# Reading an antibody interface with AF_0905

The starting design is an antibody Fv whose heavy chain (HC) and light chain (LC) both rest on UPF0292 protein AF_0905 from Archaeoglobus fulgidus.

Target sequence: MEDYKPFFEAIDELKEKSENGWVVVVEGKKDVRSLRAIGVSGEIVVFTGYASTADTLKDRKVIILTDSDAKGMEIEKGLVEALKTYGKIPDVEIKRKIFSNVRKEISKVEEISAFYEKISGIEL

Starting design: VH: EVQLVQSGAEVKKPGSSVKVSCKASGGTFSDYAISWVRQAPGQGLEWMGRIIPIFGDANYAQKFQGRVTITADESTSTAYMELSSLRSEDTAVYYCARESYTYDSSGRYYFDYWGQGTLVTVSS VL: NFMLTQPHSVSESPGKTVTISCTRSSGSIADNYVKWYQQRPGSAPTTVIYEDNQRPSGVPDRFSGSIDSSSNSASLTISGLKTEDEADYYCQSYDSSTYHWVFGGGTKLTVL

Predicted complex (target, then binder):
């Protein structure tokens, strides 16, 4: 049996929240394509800067899904702080759940779809 | 349209301090990180540290830890770098640079705009 | 912490191709994207390559970047060399463990 059950559960949670009006924030267009490939159907926003992105999202439910590396954590931290000025607390836990069980194999959001296909055997 | 304008050249004595300013215009100051990079005569580029202006969270290269202080003033769109306990080896051109993103990729960590540079001469 | 090592200088004739290497001392060159900067005398640096092999708008397509994991290095290749390409070139990468930028030592390109 594969140890990837927590990864799949986190992806399912991401998809469910996306379907229920949560906006997912990513670092770039390749991340958008990766998430669409695995079935994330709701709104996805590309980070363009701390203040500008937070202003766009100030009235929304937000999931921050930046890369699982030092730079992605830096962006996450700054965006959390920017959203705090609007009294918003974004979801940062889904990212931890996705990467905590697979970080030795992938660290970038753009890698999720190919990895998902590899370990599930499901063509995307 | 985006400009980073630095304060003018300075001549300093060993043991003193220097504070260089970097005023940003033509963009949203709170969207980006500001890095400081120096270049001694005939030498290469040396990264000194970075600040995220919206939150004042600074990070320093180990070589400069304890001697450099990087700050930002959001109300004036200005970043500052102060280097203390100056030595002759600190004679260099000091640049500020904006860390920016390209919309099309997830790995957009580069300095898209640079200040004109500030010559700091340390001599007895 | 790691270092990025570049040759001190390279030279080549107009119209030819030159390659500048950037070797990472520890950890993998593929861990973080590599950037390349051009600096002419008396000027601030400008970006010619980001994300290993991408060009900012306005940079000619004769500039290209690549990664070689087997030698743990990045390369900047300039084809159709022009005299205006004479400059210093720096590679740069991010140290994920410290949140620091690391520059290579720089390479002086002479176009003869």
């Amino acid at each position: 049996m594969e140890d990837y059950k927590p990864f799949f559960e986190a992806i399912d949670e991401l998809k469910e929240k996306s379907e229920n009006g949560w906006v997912v924030v990513v670092e770039g267009k390749k991340d958008v394509r990766s998430l669409r490939a695995i079935g994330v159907s709701g709104e996805i926003v590309v980070f363009t800067g701390y203040a500008s992105t937070a202003d766009t999202l100030k009235d929304r439910k937000v999931i921050i899904l930046t890369d699982s590396d030092a730079k992605g954590m830096e962006i996450e931290k700054g965006l959390v702080e920017a959203l705090k000025t609007y009294g918003k607390i974004p979801d940062v836990e889904i990212k931890r759940k996705i990467f905590s069980n697979v970080r030795k194999e992938i660290s970038k959001v753009e890698e999720i779809s190919a990895f998902y296909e590899k370990i599930s055997g499901i063509e995307l | 349209e985006v400009q980073l304008v630095q304060s003018g050249a300075e001549v300093k004595k060993p043991g003193s301090s220097v504070k260089v300013s970097c005023k940003a215009s033509g963009g949203t100051f709170s969207d980006y990180a500001i890095s400081w990079v120096r270049q001694a005569p005939g030498q290469g580029l040396e990264w000194m540290g970075r600040i995220i202006p919206i939150f004042g969270d600074a990070n320093y290269a180990q070589k400069f830890q304890g001697r450099v202080t990087i700050t930002a003033d959001e109300s004036t769109s200005t970043a500052y770098m102060e280097l203390s306990s100056l030595r002759s080896e600190d004679t260099a051109v000091y640049y500020c640079a904006r860390e920016s993103y390209t919309y099309d990729s997830s790995g957009r960590y580069y300095f898209d705009y640079w200040g004109q540079g500030t010559l700091v001469t340390v001599s007895s | 912490n790691f270092m990025l090592t570049q040759p001190h200088s390279v030279s080549e004739s107009p119209g030819k191709t030159v390659t500048i290497s950037c070797t990472r001392s520890s950890g993998s060159i593929a861990d973080n994207y590599v950037k390349w900067y051009q600096q002419r005398p008396g000027s601030a640096p400008t970006t010619v390559i980001y994300e290993d092999n991408q060009r900012p708008s306005g940079v000619p397509d004769r500039f290209s970047g690549s990664i070689d994991s087997s030698s743990n290095s990045a390369s900047l290749t300039i084809s159709g060399l022009k005299t205006e390409d004479e400059a210093d070139y720096y590679c740069q990468s991010y140290d994920s463990s410290t949140y620091h930028w690391v520059f290579g030592g720089g390479t002086k390109l002479t176009v003869l």

Numbering is sequential along each chain, without an antibody numbering scheme. Nothing here is assayed: every structure and every effect on binding is a model's prediction.

HC D31 hydrogen-bonds to the target backbone from Y50 to S52. In CDR-H2, R50 pairs with target E74, while I52, I54 and F55 together cover target Y50 and the helical face from E74 to A82. CDR-H3 reaches target E27, F47, K71 and I75, and LC tyrosines meet target A70, K71 and K108.

## Round 1

Is the target held more firmly after three HC changes: T to L at position 28, F to N at 55 and E to Y at 99? No, it is predicted to be held far less firmly.

HC F55 lay against target G78 and E81, HC E99 paired with target K71, and HC T28 only grazed the surface. The variant cannot be placed reliably, so blaming lost packing or charge pairing is conjecture. The start remains the running best.

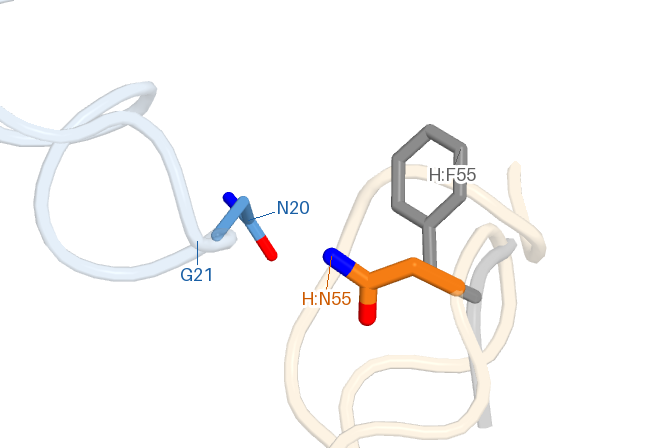
HC F to N at position 55, with the old binder overlaid on the new pose: old side chain gray, new one orange, target N20 and G21 blue. Only one of the repeated predictions is pictured each time, with dashes for its possible hydrogen bonds; only those that persist from model to model count as bonds in the text.

## Round 2

Does the binder fare better or worse with HC T to V at position 102, D to E at 104, S to G at 106, G to K at 107 and R to T at 108? Far better, the model predicts, and this becomes the running best.

Where glycine made no lasting contact, HC K107 forms salt bridges with target D31, D67 and E110. The longer HC E104 pairs with target K29, which aspartate only brushed. HC position 108 leaves target E27, and HC E99 loses its bridge. Matching charges plausibly drives the gain, though no single change can claim it.

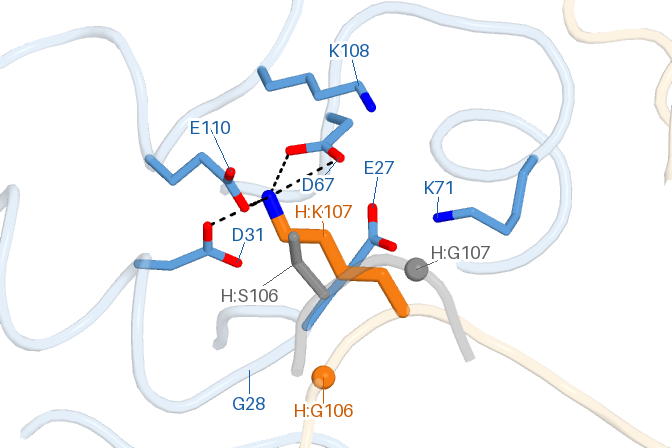
HC G to K at position 107 and S to G at 106, with target E27, D31, D67 and E110.

## Round 3

True or false: binding falls below the running best with HC A to H at position 33, HC K to R at 107 and LC H to G at 100? True, it is predicted to be weaker, and none is kept.

HC H33 gains a hydrogen bond to target Y50, HC R107 retains the salt bridges, and LC position 100 stays clear of the target. However, HC D31 loses its backbone bond to target Y50, so the histidine may be disturbing an existing fit.

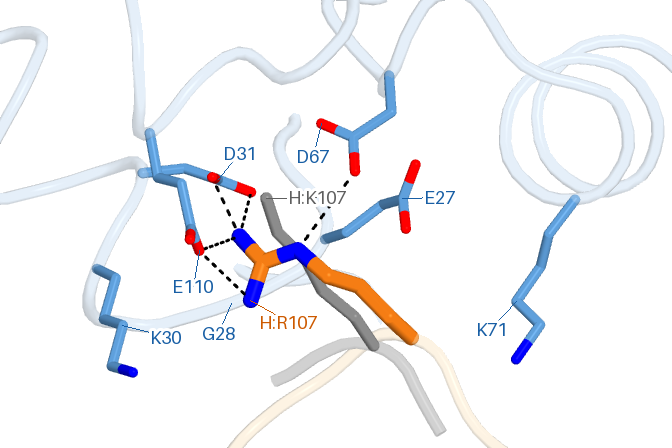
HC K to R at position 107, with target E27, D31, D67, K71 and E110.

## Round 4

Is HC Y to N at position 101 likely to strengthen binding? No, it is expected to weaken it, so tyrosine stays.

Asparagine still touches target F47 but gives up both the packing and the backbone hydrogen bond at target E27. The smaller side chain probably cannot span the two sites.

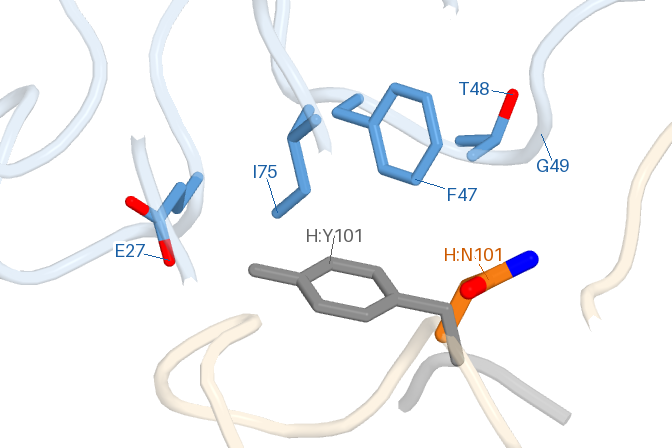
HC Y to N at position 101, with target E27, F47 and I75.

## Round 5

What do you think: does HC D to E at position 57 hold the target more firmly than the running best? No, the computed grip is far weaker, and the change is set aside.

Aspartate made no stable contact, and glutamate merely skims target K77. Elsewhere, HC D31, R50 and I54 lose contacts, and HC R50 sits near the likewise positive target K71. The loops may shift, but the local contact hardly explains so large a drop.

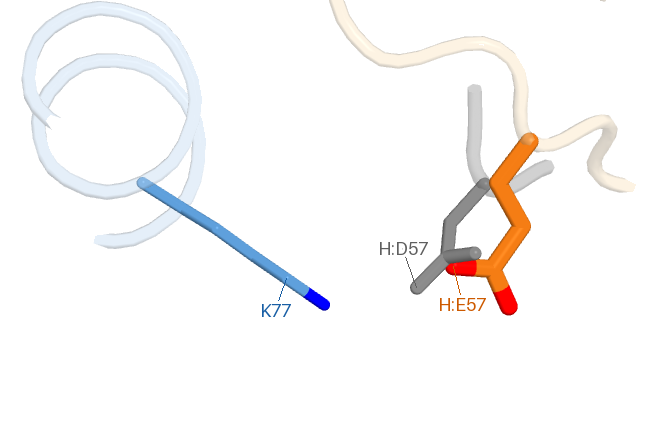
HC D to E at position 57, with target K77.

## Round 6

Does the binder do better or worse with HC D to E at position 57 plus Y to D at 103? Slightly better in the prediction, so both enter the running best.

HC position 103 trades packing against target V46 and T48 for a light touch on target K29, while HC E57 makes no lasting contact. Comparison with round 5 suggests that HC D103 offsets the glutamate's cost, perhaps through attraction to that lysine.

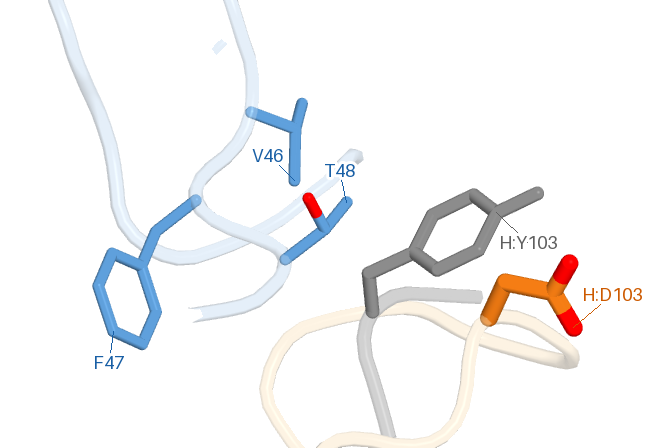
HC Y to D at position 103, with target V46, F47 and T48.

## Round 7

True or false: binding suffers with HC E to D at position 57, S to G at 100 and D to Y at 103? True, predicted binding is far worse, and the running best stands.

These positions had little or no target contact, and the variant has no trustworthy pose. Yet it is simply the round 2 design with glycine at HC position 100, which implicates that change. Glycine may leave CDR-H3 too flexible.

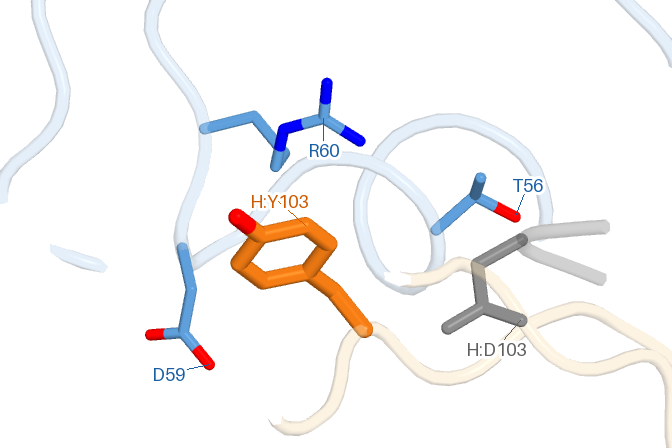
HC D to Y at position 103, with the old binder overlaid on the new pose and target T56, D59 and R60 drawn.

## Round 8

Are HC S to F at position 105 and LC Y to D at 94 likely to strengthen binding? No, they are predicted to weaken it, and both are dropped.

LC D94 replaces packing on target K71 with a salt bridge, and HC F105 gains a backbone hydrogen bond with target K30. Meanwhile, HC S30 and D31 lose backbone bonds to target A51 and Y50. The new polar contacts apparently fail to repay those losses.

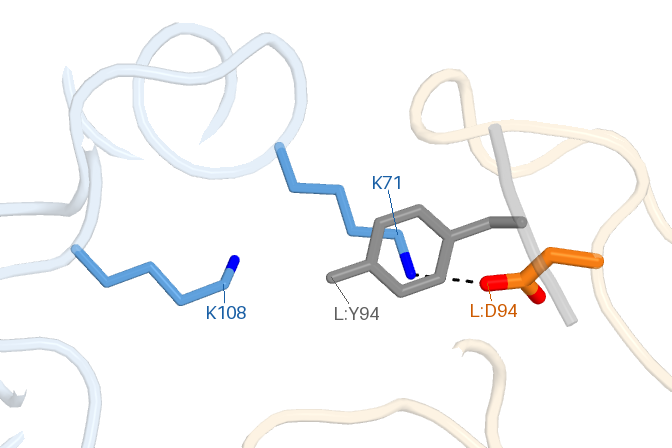
LC Y to D at position 94, with target K71 and K108.

## Round 9

Would you expect a firmer hold from HC F to Y at position 55 with K to R at 107? The modelled hold is about as firm as before, so the running best stays.

Either ring lies against target K77 and E81. Arginine keeps the bridges to the acidic cluster but approaches positive target K108, and HC Y109 loses packing on target K71 and I75. Gains, including a bridge from HC D103 to target K29, may cancel the losses.

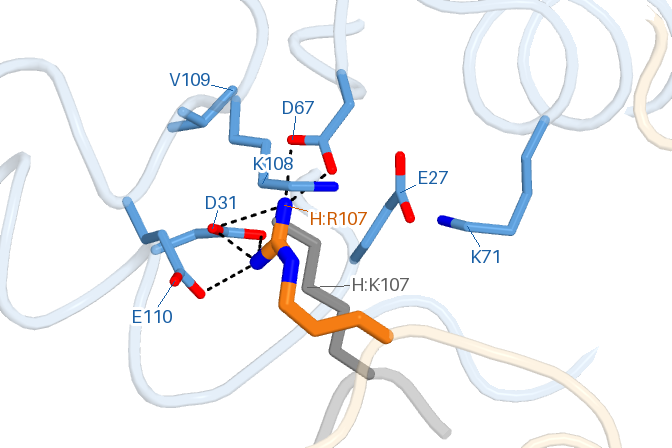
HC K to R at position 107, with target D31, D67, K108 and E110.

## Round 10

Is the target bound better or worse with HC K to R at position 107 alone? Neither; predicted binding is about equal, and lysine stays.

This time arginine loses the salt bridges and only grazes target E27, while LC N32 gains a hydrogen bond to target K108. The contacts do not explain the tie, which cautions against crediting round 2 entirely to those bridges.

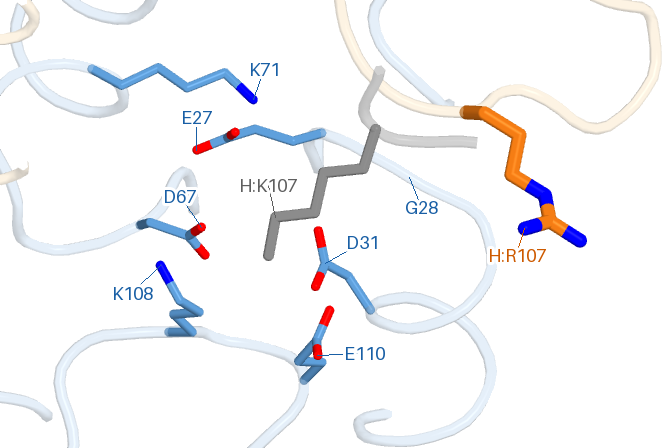
HC K to R at position 107, with target E27, D31, D67 and E110.

## Round 11

True or false: HC V to Y at position 102 with K to R at 107 falls short of the running best? True, it is predicted to bind less well, and neither is kept.

Unlike valine, HC Y102 lies against target K29, V46 and T48, and HC R107 bridges the acidic cluster. But hydrogen bonds from HC S30 and Y101 to the target backbone disappear. Since arginine alone was neutral, the bulky tyrosine is the likelier cause.

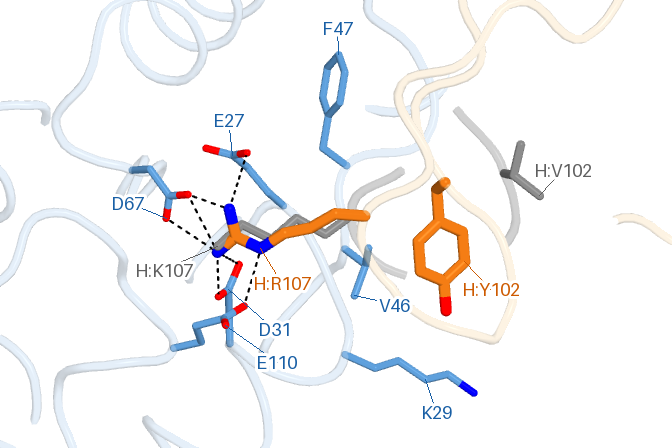
HC K to R at position 107 and V to Y at 102, with target K29, D31, V46, D67 and E110.

## Round 12

Is HC F to Y at position 55, by itself, likely to strengthen binding? Yes, the prediction improves, giving a new running best.

The ring meets target K77 and E81 as before, so no new contact explains the gain. A hydroxyl may suit these charged surroundings, although the benefit did not show alongside HC R107 in round 9.

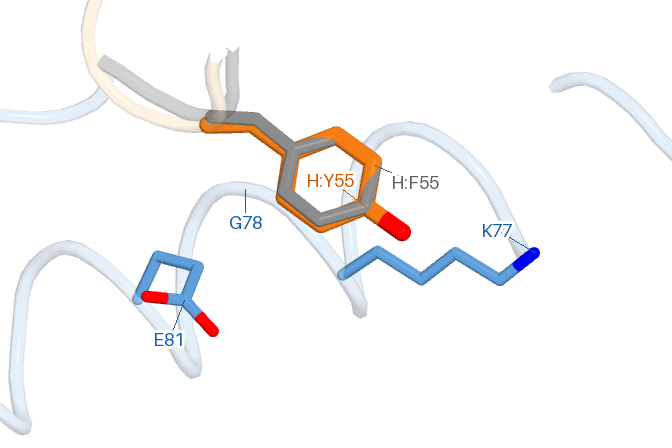
HC F to Y at position 55, with target K77, G78 and E81.

## Round 13

Do you think LC D to Y at position 31 and Y to Q at 99 leave the target more firmly bound? No, far less firmly in the model, and both are discarded.

LC Y99 covered target A70, K71 and E74, whereas glutamine reaches only A70. LC position 31 loses its faint touch on target K108, and HC S30 and D31 lose backbone bonds. Removing the aromatic surface is a plausible cause, but the changes are not tested separately.

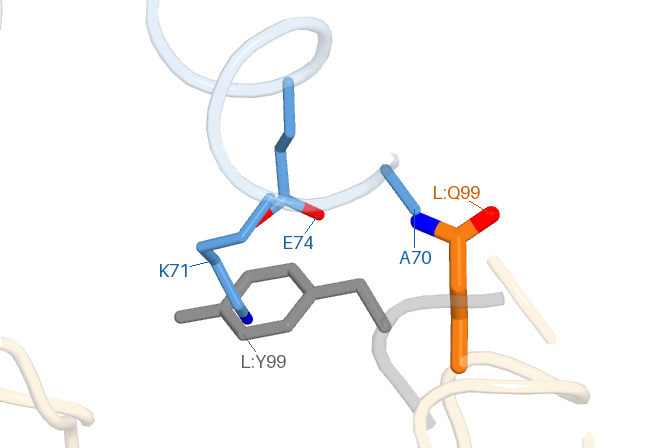
LC Y to Q at position 99, with target A70, K71 and E74.

## Round 14

With HC Y to P at position 101, does the binder hold the target better or worse than the running best? Worse, by prediction, so the running best is unchanged.

Proline keeps none of tyrosine's contacts with target E27 and F47, and it constrains the backbone. As with asparagine, the missing aromatic ring and its reach probably matter.

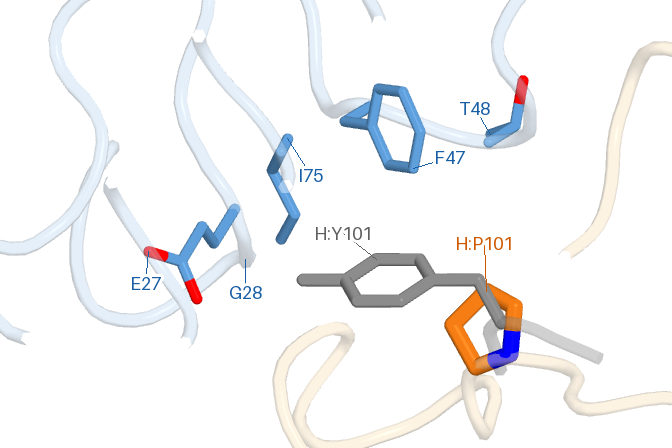
HC Y to P at position 101, with target E27, F47 and I75.

## What the target asks of a binder

The overall best is the round 12 design, predicted to bind far better than the start, with a confidently modelled interface. It carries the changes from rounds 2, 6 and 12, all in the HC.

Final design: VH: EVQLVQSGAEVKKPGSSVKVSCKASGGTFSDYAISWVRQAPGQGLEWMGRIIPIYGEANYAQKFQGRVTITADESTSTAYMELSSLRSEDTAVYYCARESYVDESGKTYYFDYWGQGTLVTVSS VL: NFMLTQPHSVSESPGKTVTISCTRSSGSIADNYVKWYQQRPGSAPTTVIYEDNQRPSGVPDRFSGSIDSSSNSASLTISGLKTEDEADYYCQSYDSSTYHWVFGGGTKLTVL

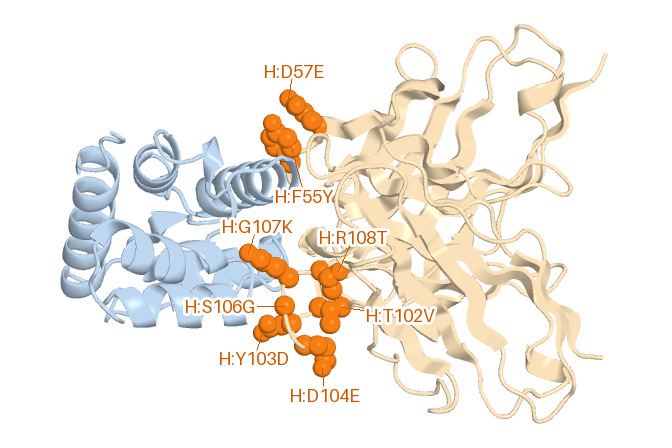
The whole final complex, target pale blue and binder pale orange, with side chains that differ from the start as orange spheres.

The predictions favor a CDR-H3 that complements the target's charges: a positive side chain at HC 107, here lysine, facing target D31, D67 and E110, and acids at HC 103 and 104 toward target K29. They favor tyrosine at HC 101 across target E27 and F47, at HC 55 against target K77 and E81, and, less certainly, at LC 94 and 99 around target K71.

The favored designs also keep HC S30 and D31 bonded to the target backbone around Y50 and A51, HC R50 paired with target E74, and hydrophobic HC I52 and I54 on target Y50.

The predictions argue against glycine at HC 100, asparagine or proline at HC 101, tyrosine at HC 102, and glutamate at HC 57 without aspartate at HC 103. They also disfavor new contacts that come at the cost of the CDR-H1 backbone bonds.